Mutating a nanobody against a DUF2267 domain-containing protein

The target was a DUF2267 domain-containing protein from Pseudonocardiaceae.

Target sequence: MQYDTFISTVRDSGELPDQSAADRAVRSTLRVLGSRLAGGMPGNLASQLPGDLGEALPATGGGERFDVDGFYDRVADDEGVPRADARRHARATLATIAVAVTDEEYAHLAAQLPGEYADLLQTDLVRHR

Starting nanobody, numbered sequentially along the chain: EVQLVESGGGLVQAGGSLRLFCAASGFTLSDDVMAWLRQAPGKRREWVALIYDDGWPLYADSVKDRFTISRDNAKNTVSLQMNSLKPEDTAIYFCARFTDDYDDLWGQGTQVTVSS

This is the structural model for those sequences.
Amino acid sequence: MQYDTFISTVRDSGELPDQSAADRAVRSTLRVLGSRLAGGMPGNLASQLPGDLGEALPATGGGERFDVDGFYDRVADDEGVPRADARRHARATLATIAVAVTDEEYAHLAAQLPGEYADLLQTDLVRHR
Amino acid sequence: EVQLVESGGGLVQAGGSLRLFCAASGFTLSDDVMAWLRQAPGKRREWVALIYDDGWPLYADSVKDRFTISRDNAKNTVSLQMNSLKPEDTAIYFCARFTDDYDDLWGQGTQVTVSS
Repeated sequence: MQYDTFISTVRDSGELPDQSAADRAVRSTLRVLGSRLAGGMPGNLASQLPGDLGEALPATGGGERFDVDGFYDRVADDEGVPRADARRHARATLATIAVAVTDEEYAHLAAQLPGEYADLLQTDLVRHR
Repeated sequence: EVQLVESGGGLVQAGGSLRLFCAASGFTLSDDVMAWLRQAPGKRREWVALIYDDGWPLYADSVKDRFTISRDNAKNTVSLQMNSLKPEDTAIYFCARFTDDYDDLWGQGTQVTVSS
């Protein structure tokens, strides 16, 4: 998936006003995700993202432990938006990642997160093609 | 040795049902995240369903409401109940264990063919 298509997909499904806002929303979600993940997962994920989006992810995960509500709070703080908006943006970002990366990589991502993260990881916001 | 073995595949008419099984040997799956993926001819492998160690399931949108993943830790198995089958569900179905250190384990796959 190309960078412009990735950002446009997130903009549309995340109900963001423009490409610049969608890019910021994506990078905020990626930063928080990188802090939650452990080991080499962020680097592997980054290698499959288009453009320079992978720069928002560290080479190794932060290994911080927080639940999905803590995830959305951290995205809201990073992006500077209300929590409900952060949830919508984060869900749109993960749904777009699910299409952009290999299904094996997405399954790895899902497997590393606790089951409550299903709220974040459901892919029904972006239709598979 | 450590392995996953799928079974229960076969030929079924559209609208029919089939139940797949995945048996783990050489390890205990009770602490693992287990998944089903599938690969149709000429297509990329796609994930179908995932089940967490606590039994919480996650489904691909294309199979949501039709497929049910479950685990039986006492039997060291994971299963996939497939209802309302469609020709586009025709694929080789793989059972997998995913880990955060990328020490993944894959079964050999079981063929599911849905005839119109």

All structures here were predicted, and the binding outcomes were computed from their interfaces rather than measured.

The first design carried W56->T in CDR2, where the tryptophan had rested against the target's G115 and A118. The predicted effect on binding was positive, and this design became the parent. Threonine kept the contact with G115. A large ring was evidently unnecessary beside these small helix residues, and a compact side chain may have fitted more easily.

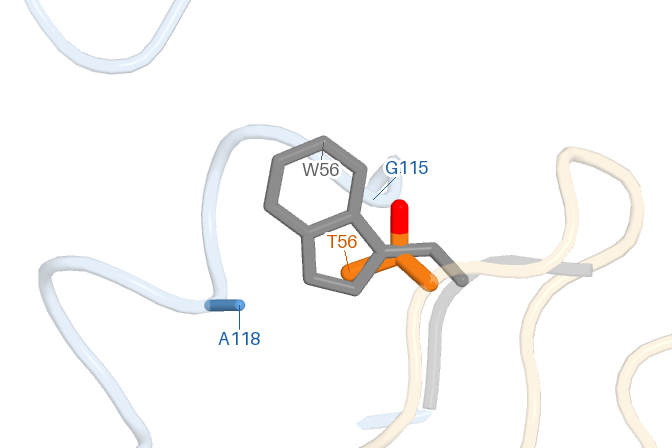
W56->T beside the target's G115 and A118, with the old side chain in gray, the new one in orange and target residues in blue. Here and below, any dashes link polar atoms that lie close in one sampled model; the text counts only contacts that most of the models share.

Next came L50->I, at a CDR2 leucine that only grazed the target's A107, A110 and A111. The mutation rendered the nanobody about as potent a binder as the parent in the prediction, and leucine stayed. Isoleucine settled against A107, but exchanging hydrophobic side chains of equal size probably changed little overall.

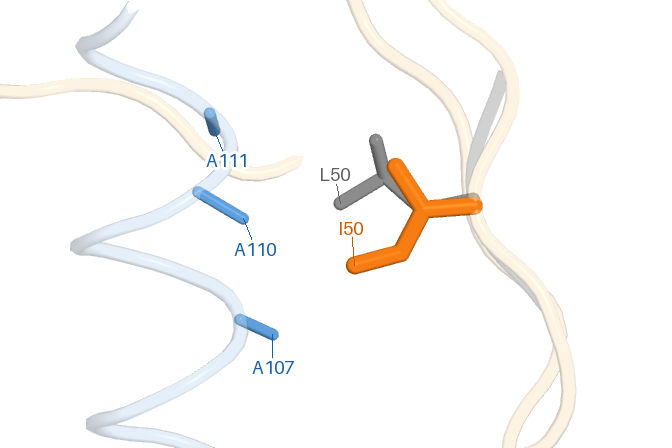
L50->I with the target's A107, A110 and A111.

V33->F replaced a CDR1 valine that leaned on the target's A111. This variant was predicted to associate more readily than the parent and took its place. Phenylalanine reached A110 as well as A111. Alanines leave a helix face low and nonpolar, which likely suited a flat ring able to cover it.

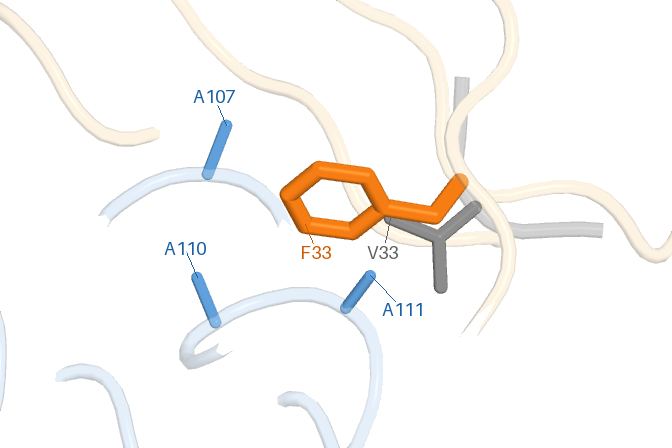
V33->F with the target's A107, A110 and A111.

Y102->L altered a CDR3 tyrosine that lay against the target's M41, N44 and H108 and hydrogen-bonded to N44 and E105. Per the model, binding moved downward, so the parent stood. Leucine retained only the contact with H108. It is shorter and has no polar group, which probably explains the loss.

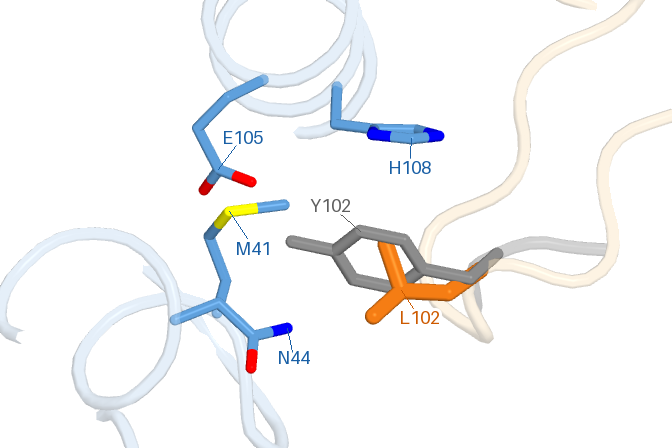
Y102->L with the target's M41, N44, E105 and H108.

F98->Y added a hydroxyl to a CDR3 ring that touched the target's E104, A107 and H108. The computed effect on binding was strongly negative, and the mutation was dropped. Tyrosine kept A107 and H108 but lost E104, while the nanobody's E46 came close to the like-charged D103 of the target. The hydroxyl may have been hard to accommodate, though these contacts hardly explained so large a drop.

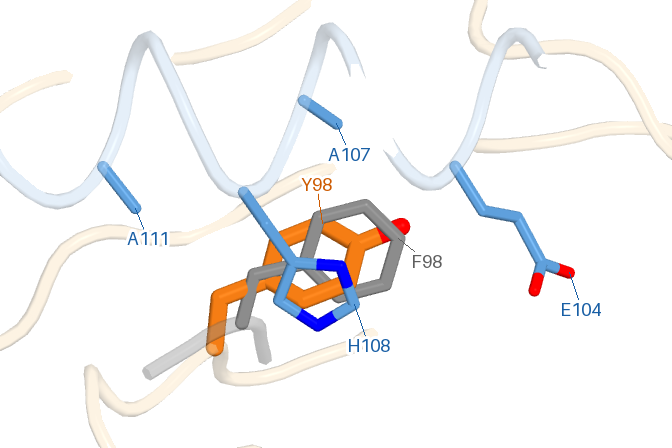
F98->Y with the target's E104, A107, H108 and A111.

The next design combined F33->Y + T99->A. The phenylalanine had covered the target's A110 and A111, and the CDR3 threonine had merely brushed H108. The pair rendered the nanobody far less potent in predicted binding and was discarded. Tyrosine lost A110, while alanine still brushed H108. Elsewhere, the nanobody's D100 left the target's Q112, and E46 again approached the target's D103. A hydroxyl may have suited the alanine patch poorly, but neither mutation was tested alone.

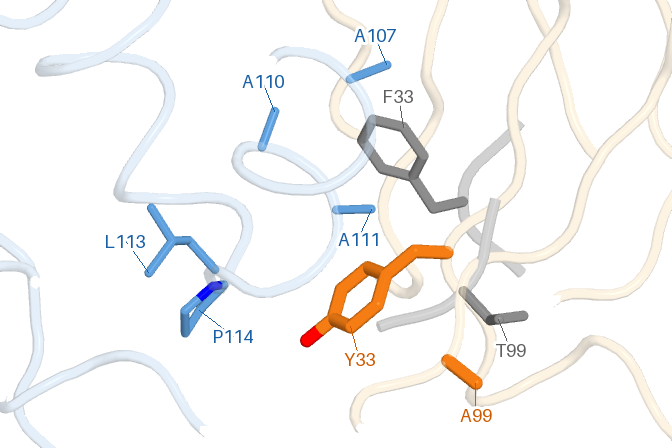
F33->Y + T99->A with the target's A107, A110, A111, L113 and P114.

L58->N changed a CDR2 leucine nestled against the target's A118, L121 and Q122. The variant was expected to associate far less readily than the parent, so leucine remained. Asparagine only skimmed L121 and Q122, and the nanobody's neighboring Y59 lost its backbone hydrogen bond to Q122. The leucine's hydrophobic contact probably also held this stretch of backbone in place.

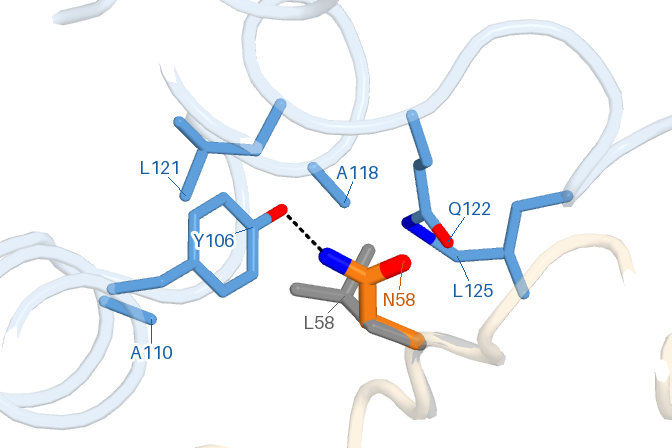
L58->N with the target's Y106, A110, A118, L121, Q122 and L125.

F98->K + D100->F changed CDR3 where the phenylalanine met the target's E104, A107 and H108 and the aspartate met Q112. Modelled binding moved sharply downward, and the parent was kept. Lysine touched A107 and H108 but formed no salt bridge with E104, while the new phenylalanine lay against Q112. A partly buried charge at 98 or extra bulk at 100 could have been responsible.

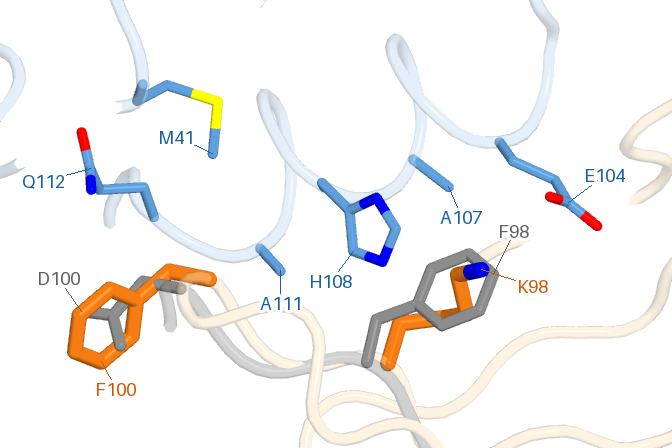
F98->K + D100->F with the target's M41, E104, A107, H108, A111 and Q112.

In Y59->L + D104->F, the CDR2 tyrosine had made a backbone hydrogen bond to the target's Q122, and the CDR3 aspartate had touched and hydrogen-bonded to H108. The predicted effect on binding was strongly negative, and neither mutation was retained. Leucine had no lasting contact. Phenylalanine lay against the target's E104 and H108 without the hydrogen bond, and the nanobody's D100 lost Q112. Giving up polar anchors probably mattered, although the cost could not be divided between the mutations.

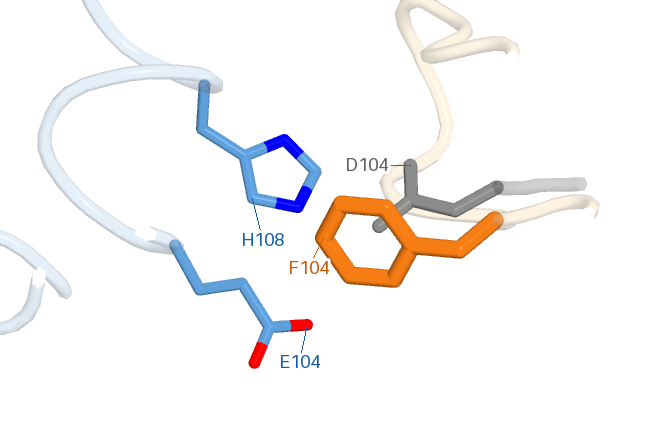
D104->F with the target's E104 and H108.

Y102->R returned to the tyrosine that touched the target's M41, N44 and H108 and hydrogen-bonded to N44 and E105. In the model, it rendered the nanobody neither appreciably more nor less potent at binding, and tyrosine stayed. Arginine lay along N44 and H108, formed a salt bridge with E105 and hydrogen-bonded to H108. These bonds seemed to offset the losses, which included M41 and the contact between the nanobody's D100 and the target's Q112.

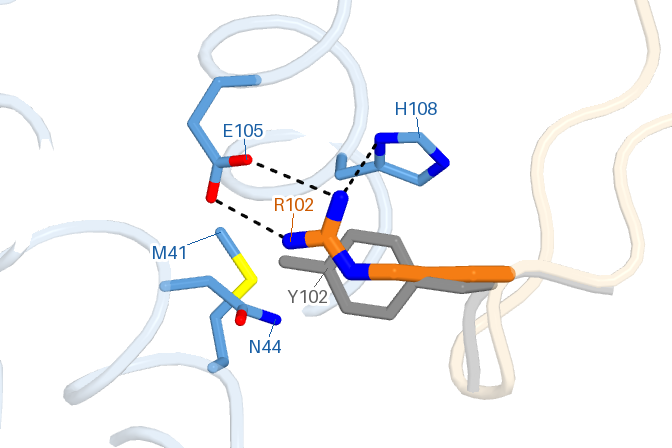
Y102->R with the target's M41, N44, E105 and H108.

F33->W enlarged the ring that covered the target's A110 and A111. This variant was predicted to associate far less readily than the parent and was set aside. Tryptophan touched A111 and Q112 rather than A110. The nanobody's L50 gained contact with A110, and its T99 made a backbone hydrogen bond to the target's H108. More contacts thus did not ensure a better fit, and the larger ring may have strained the arrangement around it.

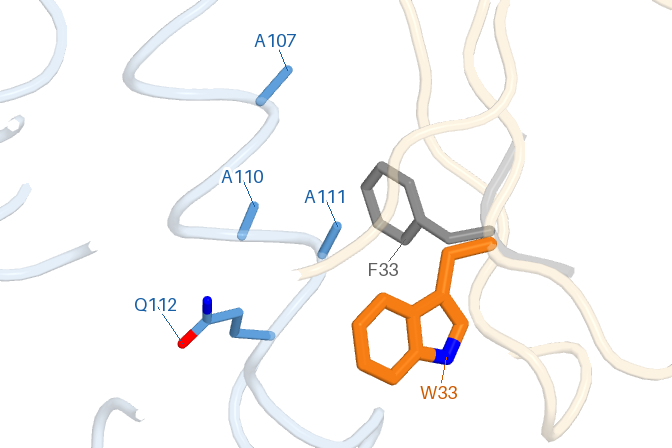
F33->W with the target's A107, A110, A111 and Q112.

T56->G removed a side chain that, in the current parent, only lightly touched the target's G115 and A118. Per the model, binding moved downward, so threonine was kept. Glycine made no persistent contact and may have loosened the loop. Given the earlier result with tryptophan, the position seemed to favor a small side chain over a bulky one or none.

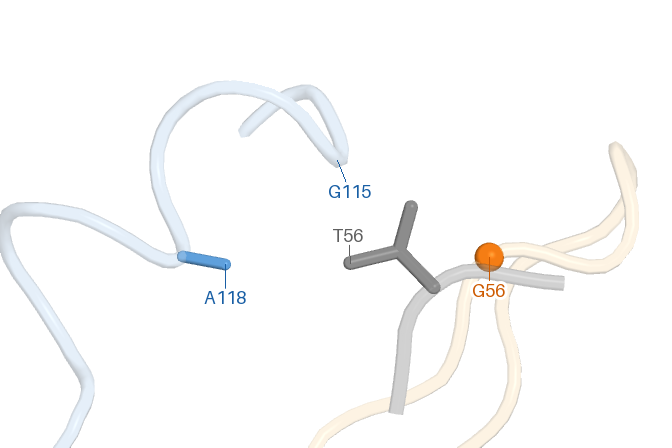
T56->G with the target's G115 and A118.

F98->I + D100->G replaced the phenylalanine touching the target's E104, A107 and H108 and the aspartate touching Q112. The computed effect on binding was positive, and this design became the parent. Isoleucine kept A107 and H108, and glycine made a backbone hydrogen bond to Q112. A compact hydrophobic residue and a more flexible backbone may have seated the loop better, but neither mutation could be credited alone. The nanobody's W106 lost contact with the target's E104, and E46 neared the target's D103, so that pairing of like charges did not by itself spoil a design.

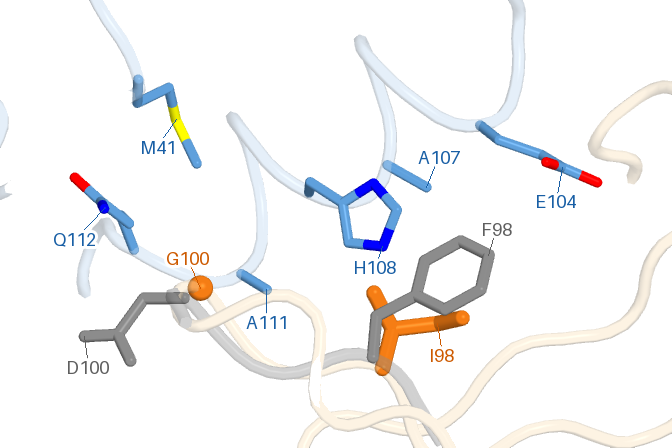
F98->I + D100->G with the target's M41, E104, A107, H108, A111 and Q112.

Y102->T shortened the tyrosine, which now lay against the target's M41, N44, E105 and H108 and still hydrogen-bonded to N44 and E105. The mutation rendered the nanobody less potent in predicted binding and was not kept. Threonine made no stable contact with the target. It has a hydroxyl, as tyrosine does, but presumably held it too near the backbone to reach a partner.

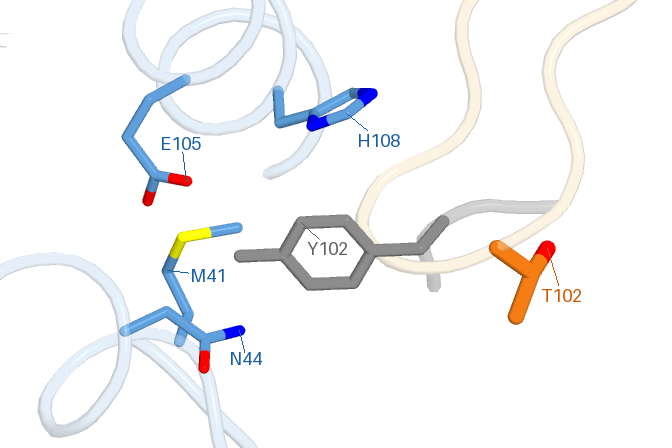
Y102->T with the target's M41, N44, E105 and H108.

Y102->N put an amide in place of the same tyrosine, with its contacts to the target's M41, N44, E105 and H108. The variant was expected to associate less readily than the parent, which stood. Asparagine also found no lasting partner. The nanobody's I98 gained contact with the target's A111, but G100 lost its hydrogen bond to Q112. Position 102 appeared to need length and polarity together, as tyrosine and arginine offered.

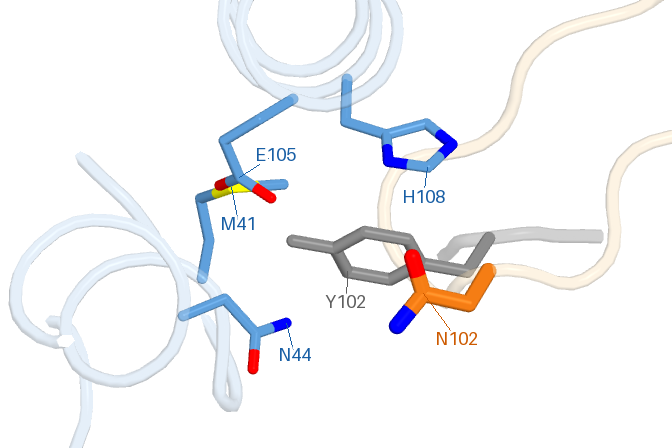
Y102->N with the target's M41, N44, E105 and H108.

P57->T changed a CDR2 proline that scarcely reached the target's Q122. Modelled binding moved neither clearly up nor down, and proline remained. Threonine grazed A118 instead. The nanobody's Y59 lost its backbone hydrogen bond to Q122, and its K64 no longer rested against the target's D124. The contacts did not explain why these losses cost so little.

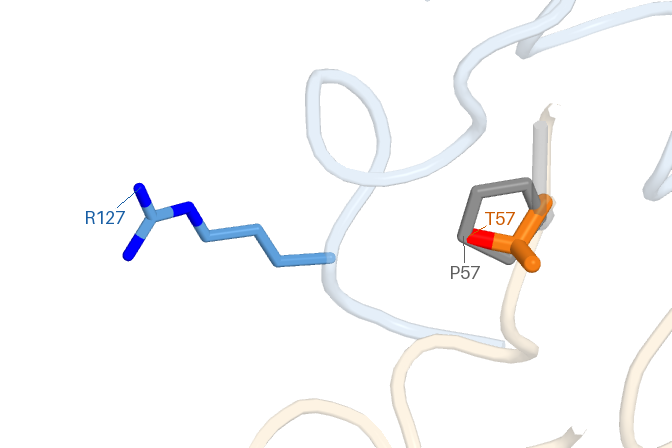
P57->T with the target's R127.

F33->L exchanged the ring over the target's A110 and A111 for an aliphatic side chain. The predicted effect on binding was negative, and phenylalanine was retained. Leucine touched the same alanines, although the nanobody's K64 stopped resting against the target's D124. Leucine may have covered the patch less fully than a flat ring, a difference that contact partners alone would not reveal.

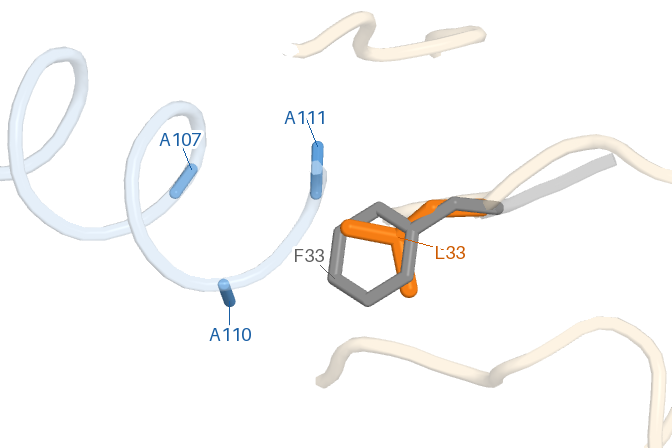
F33->L with the target's A107, A110 and A111.

The best design overall carried V33->F + W56->T + F98->I + D100->G. Its interface was predicted with confidence, and its computed binding was far better than that of the starting nanobody.

Final sequence: EVQLVESGGGLVQAGGSLRLFCAASGFTLSDDFMAWLRQAPGKRREWVALIYDDGTPLYADSVKDRFTISRDNAKNTVSLQMNSLKPEDTAIYFCARITGDYDDLWGQGTQVTVSS

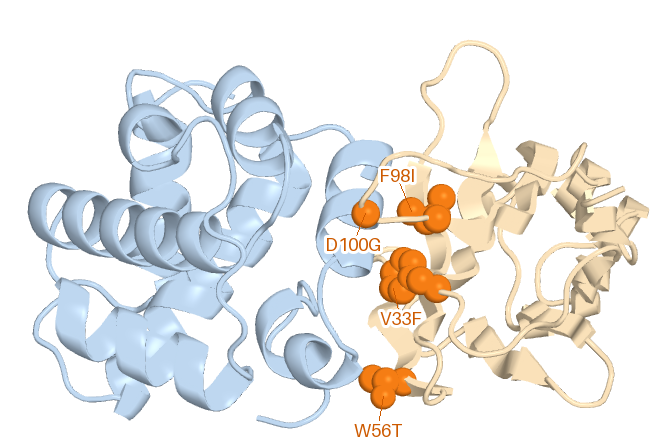
The whole final complex, with the target in pale blue, the nanobody in pale orange and side chains that differ from the start as orange spheres.

The predictions favored closely fitted nonpolar side chains along the target's helical surface. These were phenylalanine at nanobody position 33 over the target's A110 and A111, leucine at 58 against A118, L121 and Q122, and leucine or isoleucine at 50 beside A107. Isoleucine at 98, against A107 and H108, was favored as a pair with glycine at 100, whose backbone bonded to Q112. Position 56 did best with a small threonine. Position 102 called for a long side chain with a polar end, tyrosine or arginine, that could reach the target's N44, E105 and H108.

Other nanobody residues supported the modelled interface without being tested singly. W47 met the target's D103 and Y106, Y52 met A110, P114 and G115, and R45 and K64 formed salt bridges with E104 and D124, respectively. Y59, D61 and D104 of the nanobody hydrogen-bonded to the target's Q122, T123 and H108, in that order.

The predictions argued against tryptophan or smaller aliphatic residues at 33, tryptophan or glycine at 56, asparagine at 58, tyrosine at 98, and shorter side chains at 102. They also disfavored F33->Y + T99->A, F98->K + D100->F and Y59->L + D104->F, though only as pairs.